Designing a minibinder for a Bacteroidales YbgC/YbaW thioesterase

The binder covers an exposed strand edge, a nearby helix and the surrounding loops on its target, an acyl-CoA thioester hydrolase of the YbgC/YbaW family from Bacteroidales. All structures here are computed, and each mutation's effect is inferred from how a model rates the predicted interface, not from measurement.

Target sequence: MKELEDVCCVQVRFSEIDSMRRVWHGTYLTYFEDGRESFGRHYPGIGYADMQRAGIYAPVYEVKVRYYAPLFINDKVEIHTHYVYKLGARLDYTYQVYRDSDHTLCAEGSTIQLFIDPQGNLMTELPAYYQAWQQKYLMLDE

Starting binder, 74 residues: GPDFYTLDYVRKQSSDFLDFLKKKFKDKDVDISLSVENFDPDDPNLVSFSLTINSNDFDSFDEFYSYMDEFDFS

In silico complex, binder last:
Amino acid sequence: MKELEDVCCVQVRFSEIDSMRRVWHGTYLTYFEDGRESFGRHYPGIGYADMQRAGIYAPVYEVKVRYYAPLFINDKVEIHTHYVYKLGARLDYTYQVYRDSDHTLCAEGSTIQLFIDPQGNLMTELPAYYQAWQQKYLMLDE
Amino acid sequence: GPDFYTLDYVRKQSSDFLDFLKKKFKDKDVDISLSVENFDPDDPNLVSFSLTINSNDFDSFDEFYSYMDEFDFS
Repeated sequence: MKELEDVCCVQVRFSEIDSMRRVWHGTYLTYFEDGRESFGRHYPGIGYADMQRAGIYAPVYEVKVRYYAPLFINDKVEIHTHYVYKLGARLDYTYQVYRDSDHTLCAEGSTIQLFIDPQGNLMTELPAYYQAWQQKYLMLDE
Repeated sequence: GPDFYTLDYVRKQSSDFLDFLKKKFKDKDVDISLSVENFDPDDPNLVSFSLTINSNDFDSFDEFYSYMDEFDFS
């Protein structure tokens, strides 16, 4: 099965620094969002605009983060985003967050998104646009 | 380093964050749960954060990230 991944870089902002002079632990959720945005540009058809056109939404249901090392002001952040294939109407990613200057692994995590139809109900069937995206980018043989 | 995130610090900050979110979503059908754990018994400074958001209100997702920007964690 083809491994789909993306790498993007962002700059730590002063507003992201907590009272202990390091990036607030919750900011990593925003880095994961940046990673998904970049991933969607790399592999078009699964982004927010595509969801809007389909009338379907995929909010984050679950996020998990493990923290290994801090990020500080003036650090550049390298975000690795990996698509995880799962059977069913779900969208799973894993992430690694590195300090760009020395390649230290600062955090790793995962997100699960579920699909909500226009009536606000959880979808149990794979959305057609997501199935089309899978067919385009995934080689689900062998 | 050894003075990175401590379990107690992250738990306190996360509890404050959860309380803040519950206030913002008090009139919405949103269920938020959060946990903070040490994930390596050999290093007490290795902390994990988990957050689950269960909502039937689609607009609440965009509001969540807006509220993250509003939260005072300093």

The binder's second strand pairs with target residues Y61 to Y67. Its two helices and its loops lie against the target's W24, H25, L29 and their neighbours. Mutations always refer to the binder, and each step is made on the template, the best design so far.

1. Q: What does V10I/F17H/L46P, with two mutations in the first helix and one in a loop, do to the starting design? A: It makes binding far less likely, by the model. Originally V10, F17 and L46 rest against the target's H25, W24 and Y68, respectively; the mutant has no reliable placement. Histidine is more polar than phenylalanine and proline constrains the backbone, but no single mutation can be blamed.

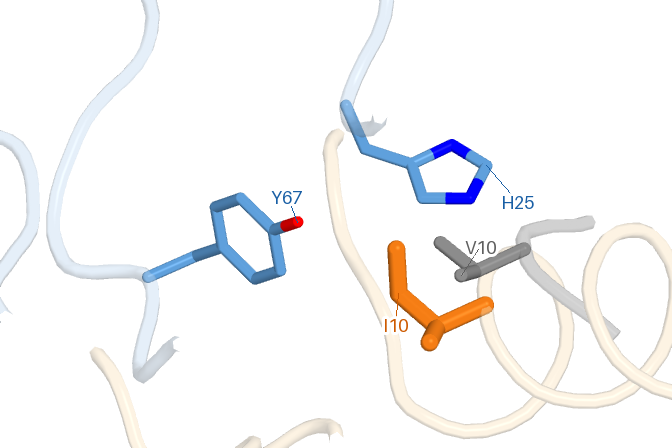
V10I beside target H25 and Y67, with the old side chain gray, the new one orange and target residues blue. Here and below, any dashes link polar atoms that lie close in one sampled model; the discussion ignores those that don't recur across predictions.

2. Q: How does F73P, in the C-terminal tail, fare? A: The predicted chance of binding is about the same. F73 lies against the target's E16, D18 and W24, while proline keeps only W24. That hydrophobic contact may be enough here. The template is unchanged.

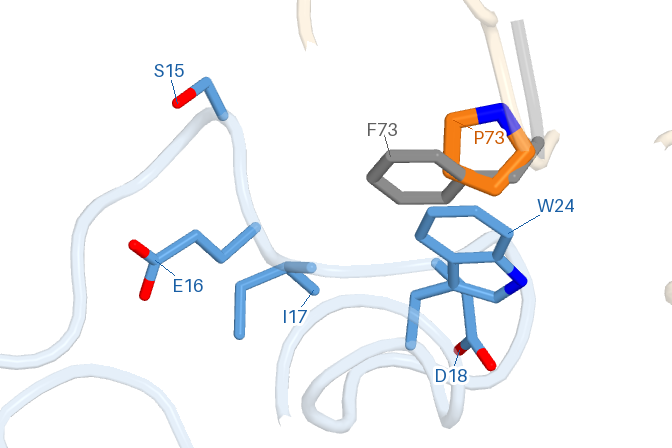
F73P with target residues S15 to D18 and W24.

3. Q: What if F49Y adds a hydroxyl on the second strand? A: The model finds this design less likely to bind. Tyrosine keeps the main-chain hydrogen bond to target V65 and the contacts with target H25 and Y67, but loses target L29. A polar tip may be awkward among these largely hydrophobic neighbours.

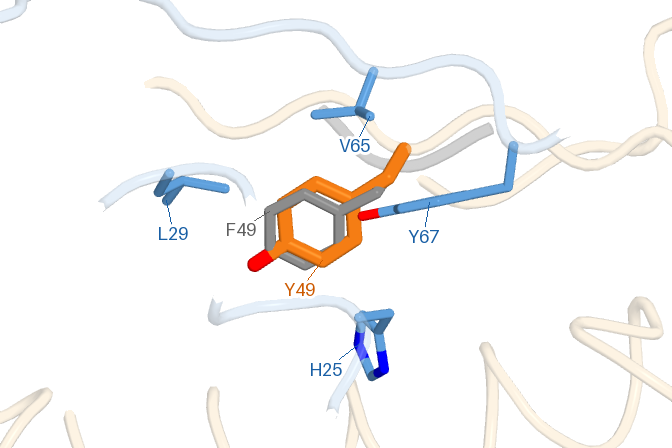
F49Y with target H25, L29, V65 and Y67.

4. Q: What does F73Q do in the tail? A: Binding becomes less likely in the prediction. Glutamine gives up the target's E16, D18 and W24 and only grazes its S15. Elsewhere, binder Y65 loses its hydrogen bond to target R36. Since proline held on to W24 and was tolerated, position 73 seems to prefer a nonpolar side chain.

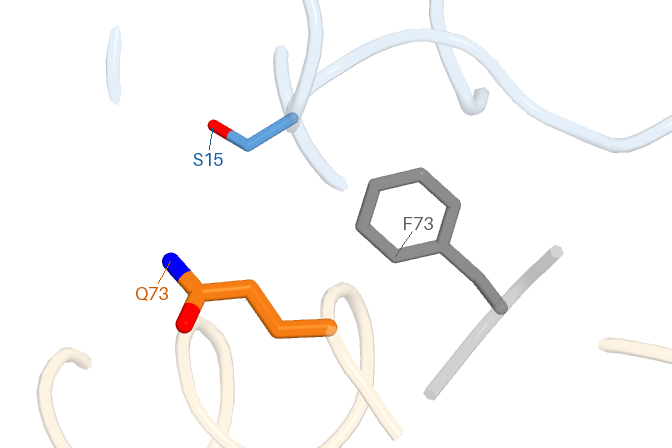
F73Q near target S15, with the old binder laid onto the new pose.

5. Q: How does the second helix respond to M68W? A: By the model, the mutant is less likely to bind. Tryptophan touches target L29 as methionine does, but binder F64 loses L29 and binder F58 loses target Y57. The bulky ring may displace its neighbours.

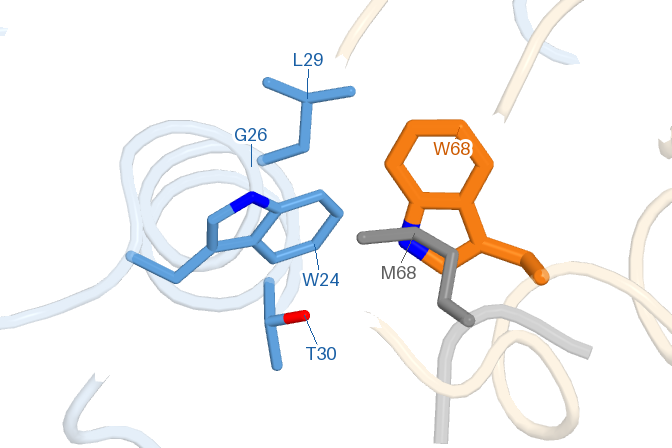
M68W with target W24, G26, L29 and T30.

6. Q: What follows from S74Q at the last residue? A: The modelled likelihood of binding hardly moves. Serine only brushes target S19, whereas the longer glutamine reaches target D18 and hydrogen-bonds to the backbone of target I17. Such a bond may be worth little at a chain end, where water competes for it. The mutation is not kept.

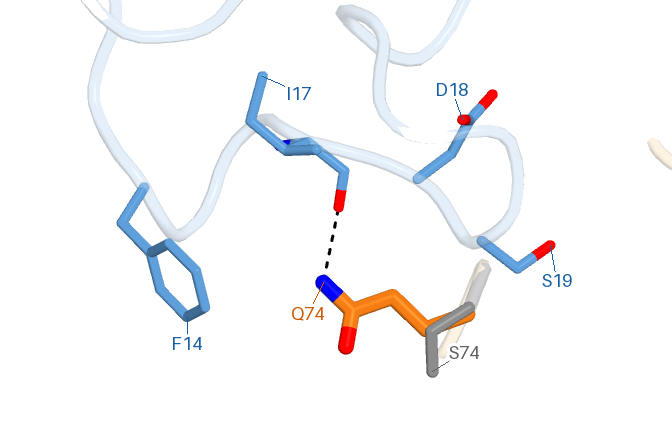
S74Q with target F14, I17, D18 and S19.

7. Q: What about L46V, just before the second strand? A: This design is far less likely to bind, according to the model. Valine still meets target Y68, as leucine does, but binder F39 loses Y68 and binder S48 loses target R66. Leucine's longer reach may organise this corner, though the contacts hardly explain so large a drop.

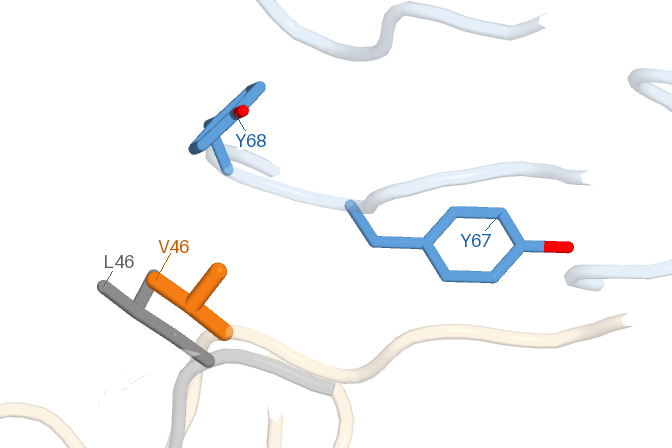
L46V with target Y67 and Y68.

8. Q: What happens with F61S in the second helix? A: The model rates it more likely to bind. Phenylalanine contacts the target's P59 and V60; serine keeps only P59, and binder M68 gains target W24. A smaller side chain may let the helix settle more comfortably. The hydrogen bond to target R22 also passes from binder F4 to D3, but that happens in poorer designs too. F61S enters the template.

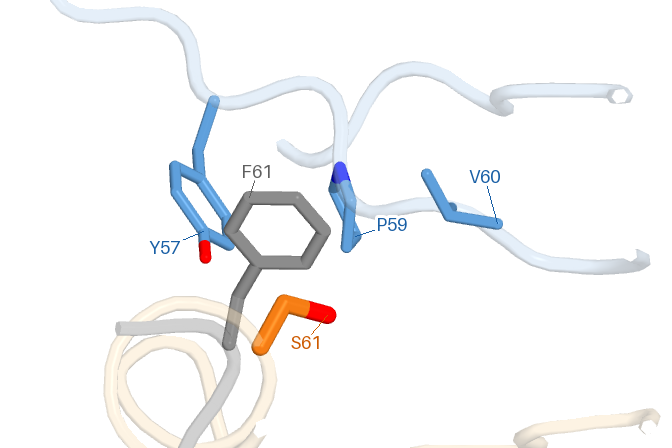
F61S with target Y57, P59 and V60.

9. Q: Does S15K, in the first helix, alter the picture? A: Binding is predicted to be about as likely as before. Neither serine nor lysine makes a lasting target contact, so the added charge probably has no partner. The template keeps serine.

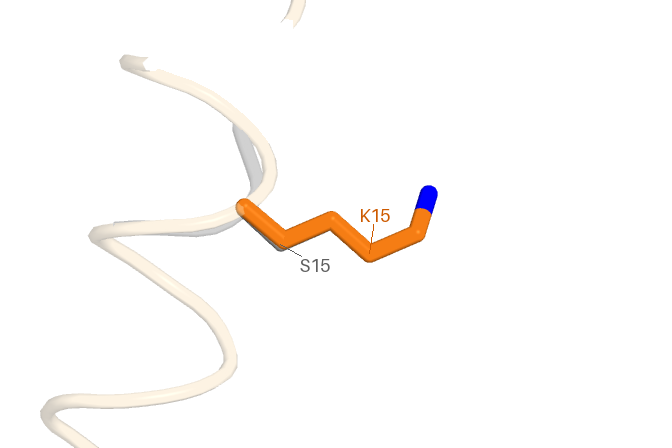
S15K, with no target residue close enough to draw.

10. Q: What is the effect of M68V in the second helix? A: The model sees no real difference. Methionine lies against target W24 and L29, while valine only skims these and target G26 and T30. Binder Y65 gains L29 and binder F58 gains target P59, perhaps compensating. Taken with M68W, this suggests that the site accepts shrinking more readily than added bulk. Methionine stays.

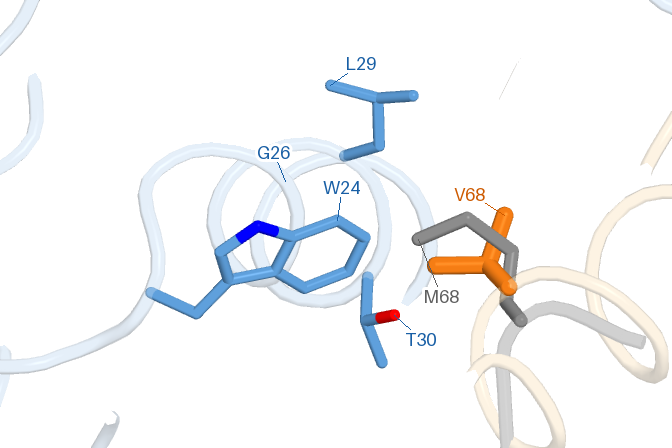
M68V with target W24, G26, L29 and T30.

11. Q: How does F49Y behave alongside S61? A: Again the modelled chance of binding falls. This time tyrosine keeps all of phenylalanine's partners, including target L29, so losing L29 cannot be the general explanation. Binder S48 loses target R66, and binder M68 loses target W24. The hydroxyl's bulk or polarity is the likelier cause in both cases.

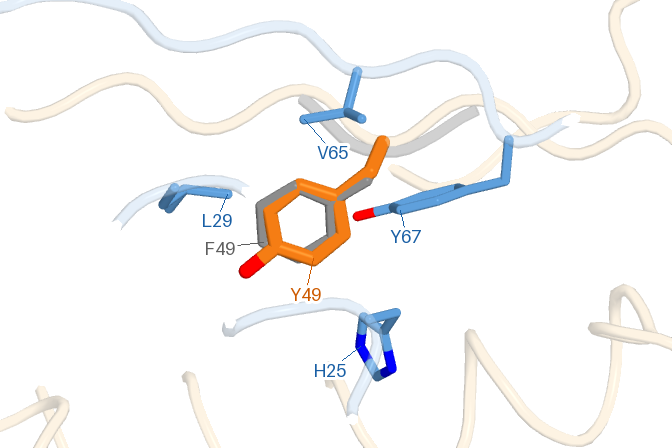
F49Y with target H25, L29, V65 and Y67.

12. Q: What does V47D do on the second strand? A: It leaves the design far less likely to bind, by the model. V47 pairs backbone to backbone with target Y67, and with aspartate no dependable complex is predicted. Valine favors strands, whereas aspartate is charged and forms them poorly, so the pairing may be undermined.

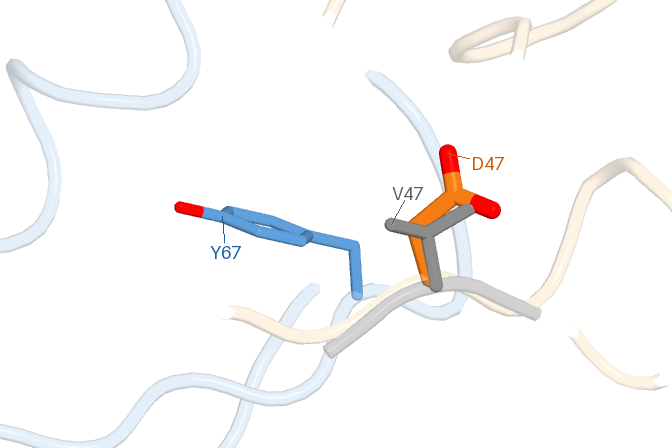
V47D beside target Y67.

13. Q: What comes of S60V, early in the second helix? A: The predicted likelihood of binding rises. Serine has no persistent target contact, while valine lightly touches target P59, and binder S61 now hydrogen-bonds to the backbone of the target's V60. A nonpolar group suits proline's ring and may help position its neighbour. S60V joins F61S in the template.

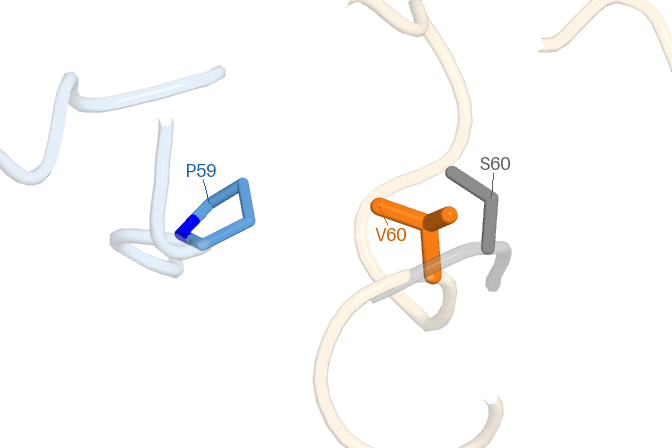
S60V beside target P59.

14. Q: What does F73P do on this template? A: Here it is less likely to bind, in the model's estimate. F73 now spans target E16, I17, D18 and W24, and proline keeps only D18 and W24. A new hydrogen bond from binder Q13 to target W24 does not make up the difference. Phenylalanine may now have more to lose than in step 2.

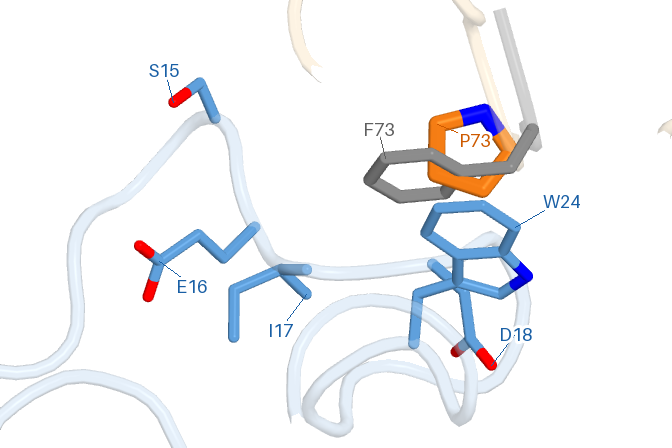
F73P with target residues S15 to D18 and W24.

15. Q: How does G1S/L34I/D69K, spread over the N-terminus, first strand and second helix, fare? A: Together these make binding more likely, by the model. None of these positions holds a steady target contact before or after, so contacts do not explain the gain. The binder's fold or overall charge could be involved, but no mutation can be credited alone. All three are carried forward.

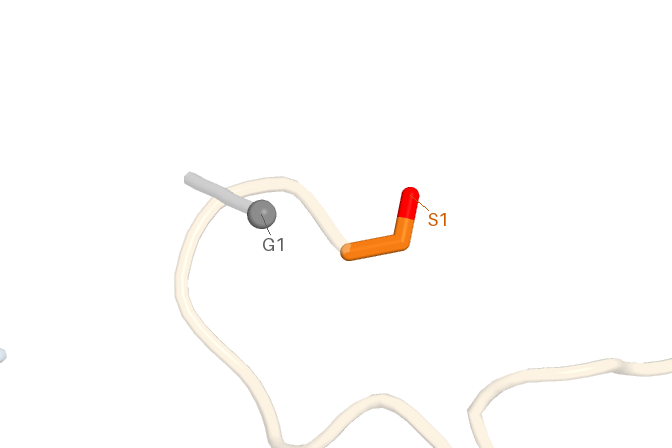
G1S, with the old binder laid onto the new pose and no target residue close enough to draw.

16. Q: What about F58M, in the loop before the second helix? A: The prediction stays essentially level. Methionine keeps phenylalanine's contact with target Y57 and also reaches target I116 and P118. A flexible hydrophobic chain apparently serves as well as a ring, and the template retains F58.

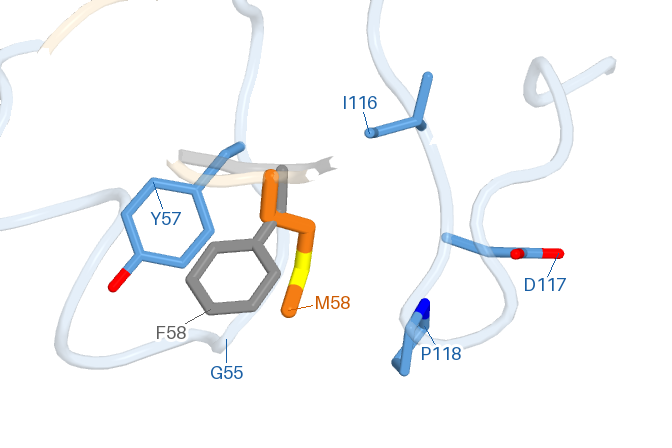
F58M with target G55, Y57, I116, D117 and P118.

17. Q: What does Y65H do in the second helix? A: The model judges binding less likely. Tyrosine lies against target L29 and E33 and hydrogen-bonds to target R36; histidine touches and hydrogen-bonds to E33 alone. Binder V60 also loses target P59, binder S61 its hydrogen bond, and binder M68 its contact with target G26. The shorter ring seems unable to bridge the site, loosening the helix.

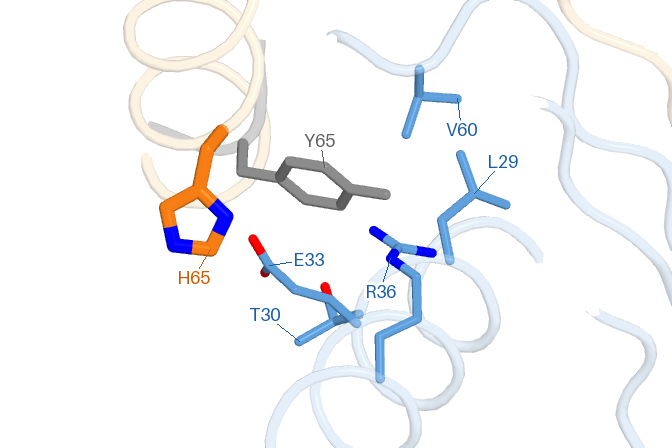
Y65H with target L29, T30, E33, R36 and V60.

18. Q: How does F71Y, in the tail, compare? A: The two designs are about equally likely to bind, by the model. Either ring rests on target W24, though binder M68 loses target G26. Unlike at position 49, the hydroxyl may have room to face water. The template is unchanged.

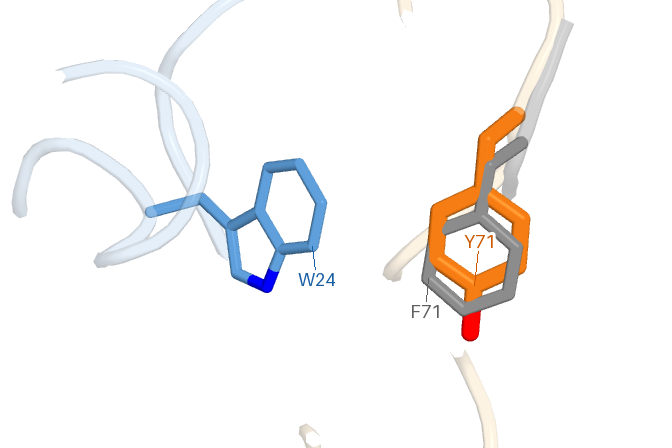
F71Y beside target W24.

The best design is the template from step 15, carrying G1S/L34I/S60V/F61S/D69K. Its interface is confidently predicted, and the model finds it far more likely to bind than the starting design.

Final binder: SPDFYTLDYVRKQSSDFLDFLKKKFKDKDVDISISVENFDPDDPNLVSFSLTINSNDFDVSDEFYSYMKEFDFS

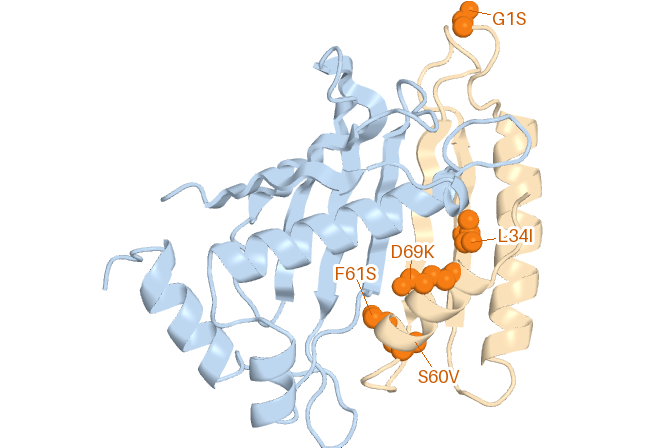
The final complex, with the target pale blue, the binder pale orange and side chains that differ from the start as orange spheres.

The predictions favor a binder that pairs its strand with the target's edge, through binder V47, F49, L51 and I53 opposite target Y67, V65, V63 and Y61. They prefer leucine at binder position 46, strand-forming valine at 47 and phenylalanine at 49. Binder F4, Y5 and Y9 cover the target's R22, Y67, M20 and nearby residues, though their importance is untested.

On the second helix, the predictions favor a small hydrophobic side chain at 60 and a small polar one at 61, both beside target P59. Tyrosine at 65 spans target L29, E33 and R36, and a moderate hydrophobic residue suits 68. Aromatic rings at binder positions 17, 71 and 73 surround target W24, with phenylalanine the safest choice at 73.

The changes to avoid, by the model, are shortening binder residues 46 or 65, putting aspartate at 47, adding a hydroxyl at 49, crowding 68 and replacing the ring at 73 with a polar chain. Extra contacts alone, as at 58 and 74, bring no predicted gain.